# Substitutions in a minibinder against a Bacillales dehydrogenase

The starting design is a 90-residue minibinder with no reliably modelled position on its target, a dehydrogenase from Bacillales (the sequence may be a single domain of it). Every structure and binding effect here comes from computer prediction, not measurement.

Target sequence: MSQLYRITRAFQENGESEASGISLEECKAYFASKPDFTYTTVFTVKGQTTMSIEGEFFMWSFGEAQIPFRHFQGDIYVSGTNKAVIPIMMEVAGDLRADVAEA

Starting design: NKEEKEKALELFRKYLKELKKKKDDQMLELIRLFLEMALEGDFDSLKSFVDEDDEAGKWLVLFIKLLKKSKDRKKLVKEFMDAVDEVLSQ

Here is the predicted structure of the unmutated complex.
């Protein structure tokens, strides 16, 4: 089965406070320096039907796929459906001084 | 209320099987992300993009109605997450 992950500071001392989590501004500043990430507030999938979700997304480009890193309430959520995301997810967690946990 | 849930799950499973058959991995990932957002209580993000006339929207409209009425939203969301895992494991 695919794993759902979050990059979080919640397991650190006082990390459960929203004020001590990963702020959206910190997240934007970090991913702005990363060439394979694109910030968007809408994740859209097109096919026979088009669906969209609003949110704070940092889309990781991997080949022809884009994999969302979603910021929400001090955490960054990432799907592990494509295992190629795991190394970059671990790098992001390390750079942000955070942990990777199952969501 | 149980009858509405079973209908929504039936529509959802049918849609998931169609997505799997077409190998529409991006839409499957979007649905998984949406259910995670719903599990964490972020329901407002989705309502802006639902079209009731859209085939993909039929299950979603029922699901959102069920979420608003549910006394245990996390349990409801987990049932739909289980349906994703079930369909993808086949």
């Amino acid at each position: 089965m695919s794993q759902l992950y979050r990059i979080t500071r919640a397991f650190q001392e006082n990390g459960e406070s929203e004020a001590s989590g990963i702020s959206l501004e910190e997240c934007k500043a970090y991913f702005a320096s990363k060439p394979d990430f694109t910030y968007t507030t809408v994740f859209t999938v097109k096919g026979q039907t088009t669906m969209s979700i609003e949110g704070e997304f940092f889309m990781w480009s991997f080949g022809e796929a884009q994999i969302p890193f979603r910021h929400f309430q001090g955490d960054i959520y990432v799907s592990g459906t494509n295992k190629a995301v795991i190394p970059i997810m671990m790098e992001v967690a390390g750079d942000l001084r955070a942990d990777v946990a199952e969501a | 209320n149980k009858e509405e849930k079973e209908k929504a799950l039936e529509l959802f499973r049918k849609y998931l099987k169609e997505l799997k058959k077409k190998k529409d991995d991006q839409m499957l990932e979007l649905i998984r992300l949406f259910l995670e957002m719903a599990l964490e209580g972020d329901f407002d993000s989705l309502k802006s993009f639902v079209d009731e006339d859209d085939e993909a929207g039929k299950w979603l409209v029922l699901f959102i109605k069920l979420l608003k009425k549910s006394k245990d939203r996390k349990k409801l969301v987990k049932e739909f997450m289980d349906a994703v895992d079930e369909v993808l494991s086949q």

Each variant is made from the working design, the best so far, and compared with it. Target residues are labelled as such; all others belong to the binder.

1. Q: Met37, in helix 2, has no dependable contacts. Would Met37Leu be preferred over the working design? A: No, the starting design is predicted to bind better and is kept. The variant also lacks a settled position, so contacts cannot explain the loss.

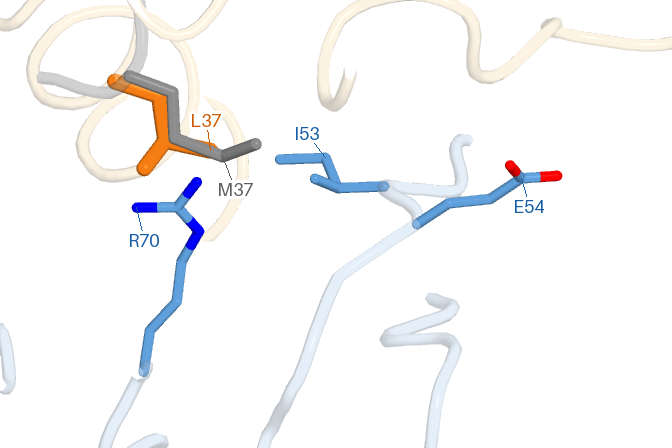
Met37Leu with target Ile53, Glu54 and Arg70; the old side chain is gray, the new one orange and target residues blue. Only one of the repeated predictions is pictured each time, with dashes for its possible hydrogen bonds; only those that persist from model to model count as bonds in the text.

2. Q: What's the binding verdict on Leu60Ala, in helix 3, where the leucine's contacts are likewise unknown? A: Indifferent: no real predicted change. The alanine grazes target Met51, with no evident benefit. Leu60 stays.

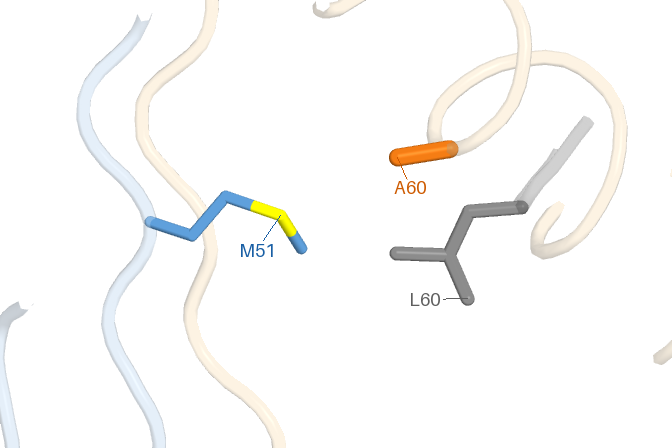
Leu60Ala with target Met51.

3. Q: Glu29, in helix 2, has no assignable partner either. Does Glu29Met help or harm binding? A: It helps, by prediction, and enters the working design. The binder now has a defined position, with Met29 against target Phe43. A flexible, nonpolar side chain probably suits that aromatic surface better than a charged one.

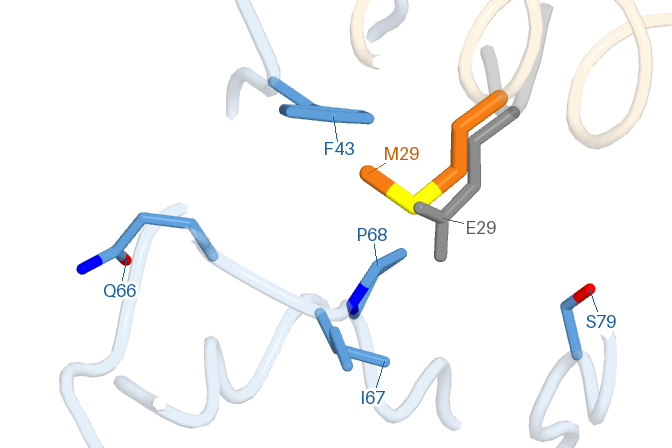
Glu29Met with target Phe43, Ile67, Pro68 and Ser79.

4. Q: Lys22 (helix 1) hydrogen-bonds to target Gln48, Phe49 (the binder's strand) lies across target Met51, Ser52 and Ile53, and Asp53 (a loop) meets target Thr49. What is the binding consequence of Lys22Thr, Phe49Val and Asp53Ser together? A: Predicted binding is essentially unaltered, and none is kept. Thr22 and Ser53 make no lasting contact, while Val49 only brushes target Met51 and Ser52. The lost contacts seem dispensable at this stage.

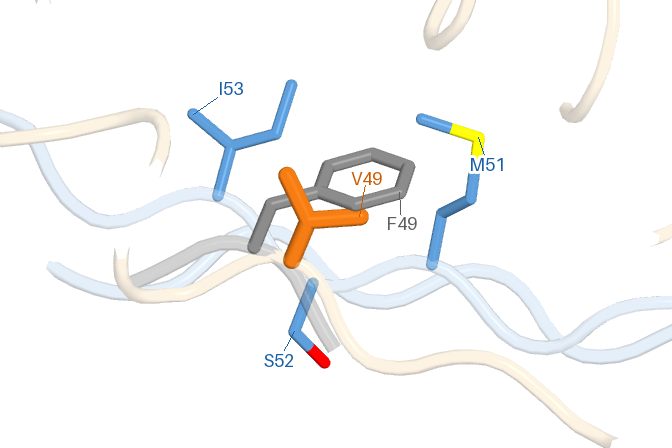
Phe49Val with target Met51, Ser52 and Ile53.

5. Q: Glu18, in helix 1, has no consistent contact with the target. What does Glu18Gln do to binding? A: Nothing notable; predicted binding holds steady and Glu18 remains. The glutamine finds no partner either, which may be why removing the charge matters little.

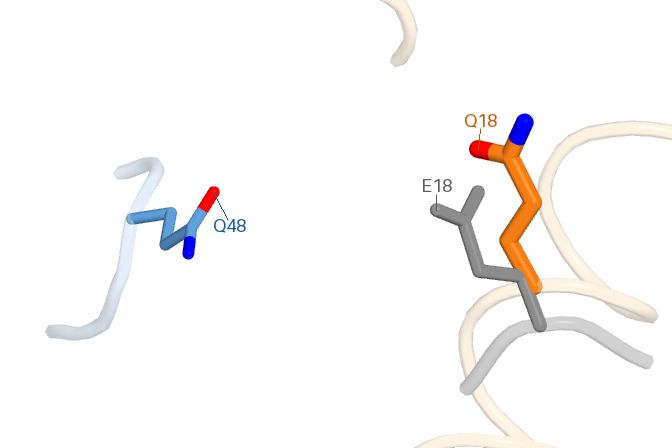
Glu18Gln with target Gln48.

6. Q: In helix 2, Leu30 sits among target Phe43, Val45, Met51 and Ile53, and Glu36 rests on target Leu4. Would a variant with Leu30Ile and Glu36His be preferred? A: Yes, it is predicted to bind better, and both are carried forward. Each keeps its partners, with Ile30 adding target Thr44 and His36 adding target Tyr77. Among other shifts, Phe34 reaches target Met51 and Glu40 forms a salt bridge with target Arg70. A snugger fit of the helix is plausible, but the credit cannot be divided.

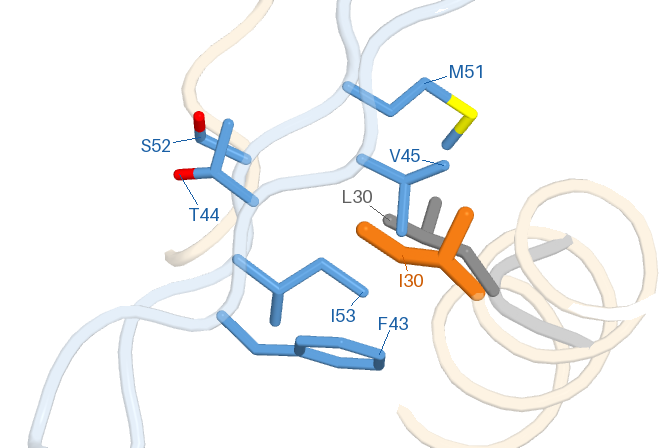
Leu30Ile with target Phe43, Thr44, Val45, Met51 and Ile53.

7. Q: Val50, in the strand, only skims target Thr49. What's the verdict on Val50Ile? A: Indifferent: computed binding is about the same, so Val50 stays. Isoleucine makes the same marginal contact, suggesting that its extra carbon has little to press against.

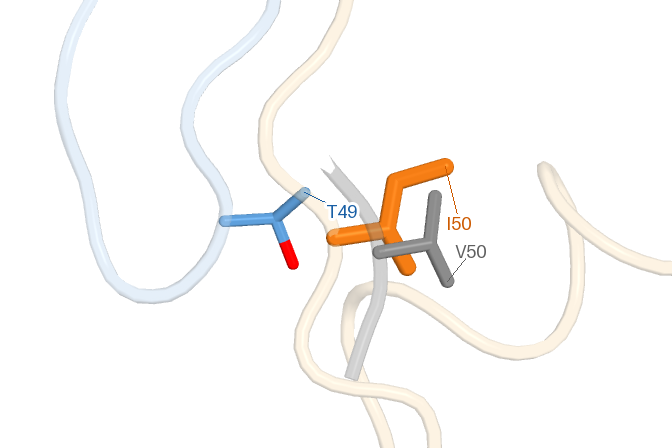
Val50Ile with target Thr49.

8. Q: Met37 leans on target Arg70; in the strand, Ser48 grazes target Thr50 and Ser52, and Val50 grazes target Thr49. Do Met37Trp, Ser48Leu and Val50Thr together help or harm? A: They harm predicted binding severely and are dropped. The binder can no longer be placed with confidence. Bulky tryptophan may crowd the interface, though either strand substitution could also be responsible.

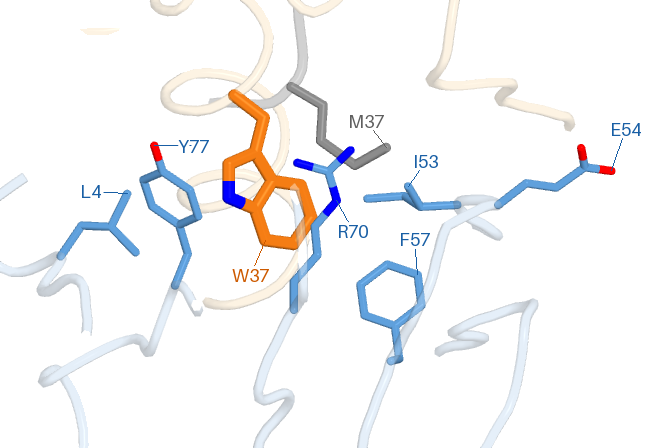
Met37Trp with target Ile53, Phe57, Arg70 and Tyr77.

9. Q: Arg32, in helix 2, scarcely reaches target Ser2 and Thr81. What is the consequence of Arg32Gln? A: Enhanced binding is predicted, and Gln32 is adopted. It hydrogen-bonds to target Ser79 and Thr81. The shorter, neutral amide can both donate and accept hydrogen bonds, which probably suits these hydroxyl-bearing residues.

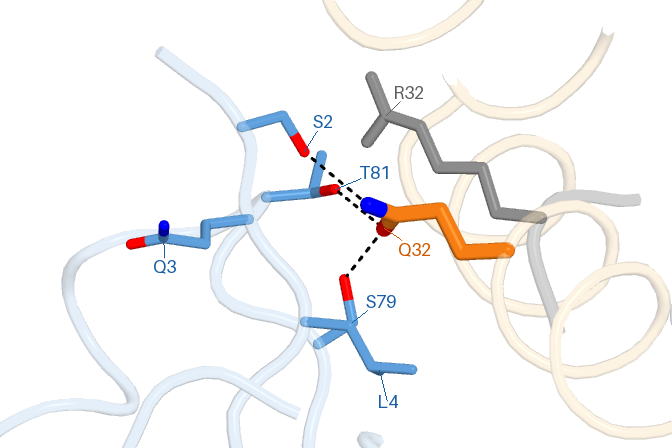
Arg32Gln with target Ser2, Ser79 and Thr81.

10. Q: In helix 2, Gln26 touches target Val45 and hydrogen-bonds to the backbone of target Gln66, while Glu40 lies on target Phe72. What do Gln26Glu and Glu40His do together? A: Nothing notable in the prediction, and neither is kept. Both new residues retain the packing partners. The hydrogen bond disappears, so it is either minor or compensated for.

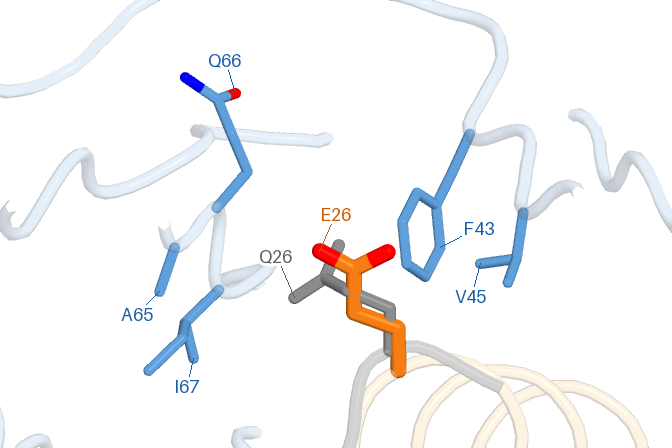
Gln26Glu with target Val45 and Gln66.

11. Q: Leu33, in helix 2, nestles among target Phe43, Ile53, Pro68 and Arg70. Would Leu33His be preferred? A: Yes, it is predicted to bind better and becomes the working design. His33 trades those partners for target Tyr77, while Gln32, along with Met81 and Val84 of helix 4, gains target Met1. Ring-to-ring packing and a wider interface may outweigh the losses, which include Gln32's hydrogen bond to target Thr81.

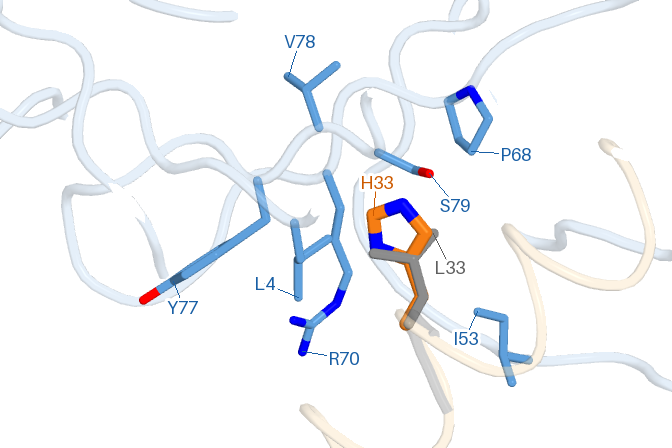
Leu33His with target Ile53, Pro68, Arg70 and Tyr77.

12. Q: Gln32 now touches target Met1 and hydrogen-bonds to target Ser79 and the backbone of target Ser2. What's the verdict on Gln32Lys? A: Unfavorable: weaker predicted binding, so Gln32 stays. Lysine instead meets target Gln3 and hydrogen-bonds to target Thr81. Since arginine also fares worse than glutamine, the site appears to prefer a neutral amide to a long, positive side chain.

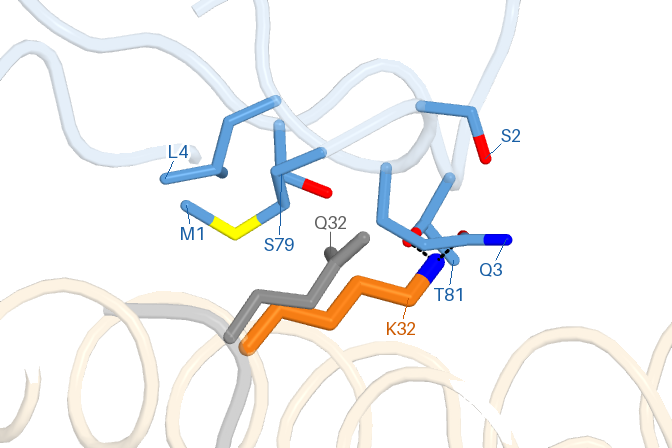
Gln32Lys with target Met1, Ser2, Gln3, Ser79 and Thr81.

13. Q: Ile31 (helix 2) lightly touches target Met51, as Leu46 (the strand) does target Ser52 and Ile53. Do Ile31Val and Leu46Ala together help or harm? A: They harm modelled binding and are discarded. The light contacts persist, but Gln32, Met81 and Val84 all lose target Met1. Smaller side chains may alter the binder's internal packing and so its seating.

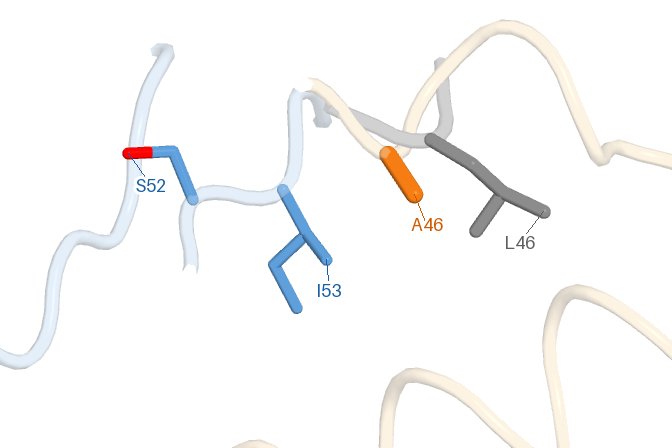
Leu46Ala with target Ser52 and Ile53.

14. Q: Glu40 forms a salt bridge with target Arg70 and rests on target Phe72; Phe49 skims target Thr50 and Ser52, and Trp59 (helix 3) skims target Met51. What is the consequence of Glu40Ile, Phe49Ser and Trp59Phe? A: Reduced predicted binding; the working design stands. Ile40 keeps target Phe72 but cannot form the salt bridge, Ser49 brushes only target Ser52, and Phe59 loses touch. Gln32 and Asp85 also lose hydrogen bonds to target Ser2. The missing charge or the reduced aromatic bulk could be to blame.

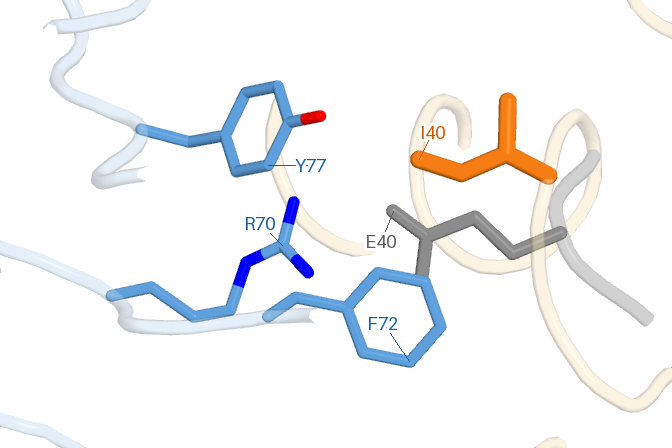
Glu40Ile with target Arg70, Phe72 and Tyr77.

15. Q: Asp25, in helix 2, just reaches target Thr81 and Asn82. What does Asp25Glu do? A: Predicted binding holds steady, and Asp25 remains. The longer glutamate lies against both and hydrogen-bonds to target Asn82. Such polar contacts may do little more than replace those with water.

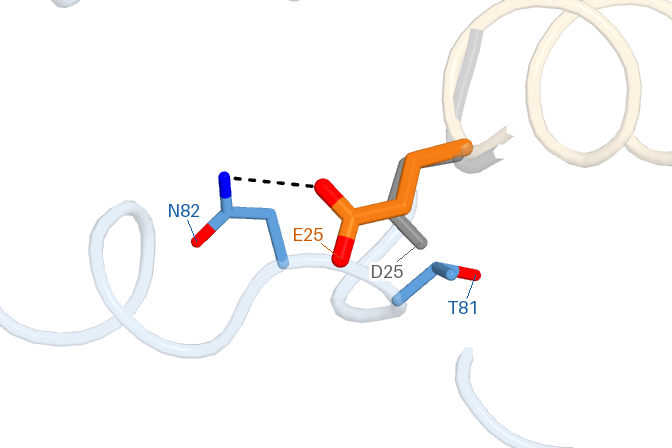
Asp25Glu with target Thr81 and Asn82.

16. Q: Ile31 still grazes target Met51. Would Ile31Val alone be preferred? A: No; neither design is predicted to bind better, so Ile31 stays. Valine makes the same faint contact. This points to Leu46Ala, alone or in combination, as the source of the loss in variant 13.

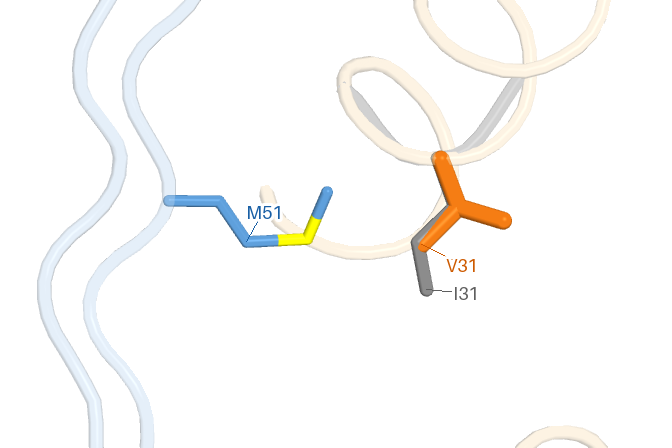
Ile31Val with target Met51.

17. Q: Phe34, in helix 2, presses on target Met51 and Ile53. What's the verdict on Phe34Ile? A: Indifferent by prediction, and Phe34 is retained. Isoleucine covers the same pair, suggesting that nonpolar bulk is enough here without an aromatic ring.

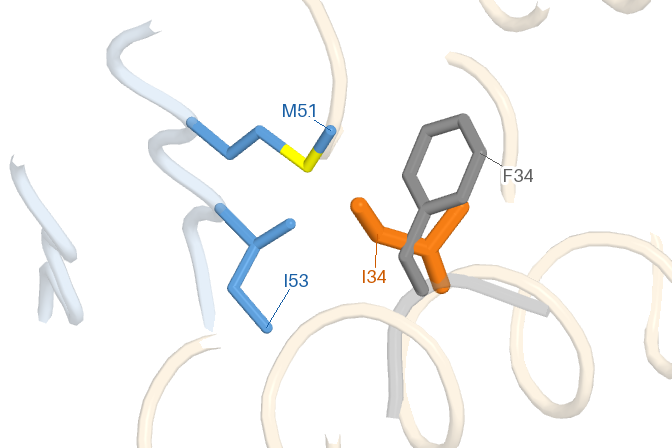
Phe34Ile with target Met51 and Ile53.

18. Q: Met37 rests on target Arg70, Asp51 (a loop) has no regular partner, and Ala56 (helix 3) meets target Gln48. Do Met37Ala, Asp51Glu and Ala56Asp together help or harm? A: They help predicted binding, and all are carried forward. Glu51 lies against target Gln48, their backbones hydrogen-bonded, while Ala37 and Asp56 only brush target Arg70 and Thr49, respectively. Asp42 gains a salt bridge with target Arg70 and contact with target Phe72, and Leu46 settles on target Ile53. Alanine may make room while the loop extends the backbone pairing, but no substitution is tested alone.

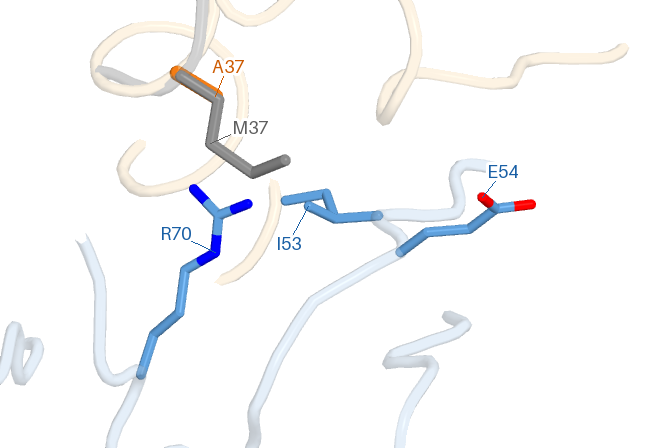
Met37Ala with target Ile53, Glu54 and Arg70.

19. Q: Glu40 sits against target Phe72. What is the consequence of Glu40Tyr? A: Reduced binding is predicted, so Glu40 stays. Tyrosine keeps that contact, but Asp42 loses it, and Ile31 and Leu46 part from target Met51 and Ile53, respectively. Histidine is tolerated here alongside Gln26Glu, so tyrosine's bulk is a likelier cause than the lost charge.

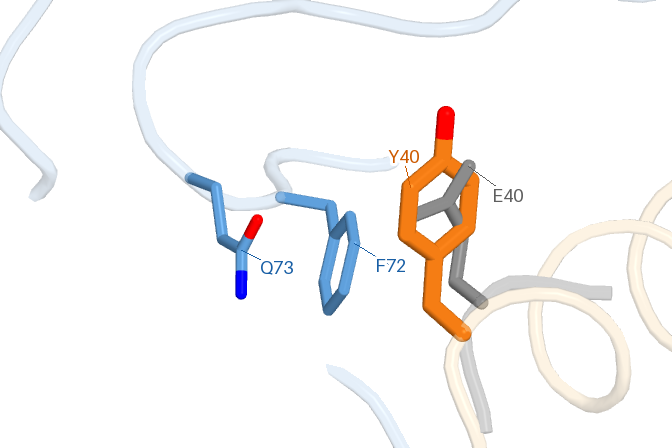
Glu40Tyr with target Phe72 and Gln73.

The best design overall is variant 18, which carries Glu29Met, Leu30Ile, Arg32Gln, Leu33His, Glu36His, Met37Ala, Asp51Glu and Ala56Asp. It is predicted to bind far better than the starting design, with a confidently modelled interface.

Final design: NKEEKEKALELFRKYLKELKKKKDDQMLMIIQHFLHAALEGDFDSLKSFVEEDDEDGKWLVLFIKLLKKSKDRKKLVKEFMDAVDEVLSQ

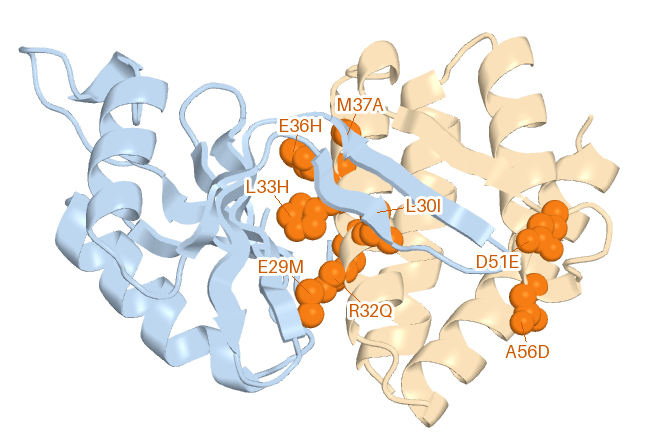
The final complex, with the target pale blue, the binder pale orange and side chains that differ from the start as orange spheres.

The predictions favor a binder that lays helix 2 across the target's strands, nonpolar side chains meeting nonpolar surface. Met29 ends up on target Ile67, Pro68 and Ser79, Ile30 sits among target Phe43, Val45, Met51 and Ile53, and either phenylalanine or isoleucine serves at position 34. Beside these, they favor a neutral amide at 32, hydrogen-bonded to target Ser2 and Ser79, and histidine rings at 33 and 36 against target Tyr77, although Ile30 and His36 are tested only as a pair.

Along the target's strand edge, the favored design relies on backbone hydrogen bonds, pairing Ser45, Lys47, Phe49 and Glu51 with target Glu54, Ser52, Thr50 and Gln48. Acidic Asp42 meets target Arg70, with a small residue at 37 nearby, and helix 4 covers the target's first three residues.

The predictions argue against glutamate at 29, long positive side chains at 32, leucine at 37 and tyrosine at 40. On the less certain evidence of combined substitutions, they also discourage tryptophan at 37 and trimming Leu46. Extra polar contacts around target Thr81 and Asn82 bring no predicted gain by themselves.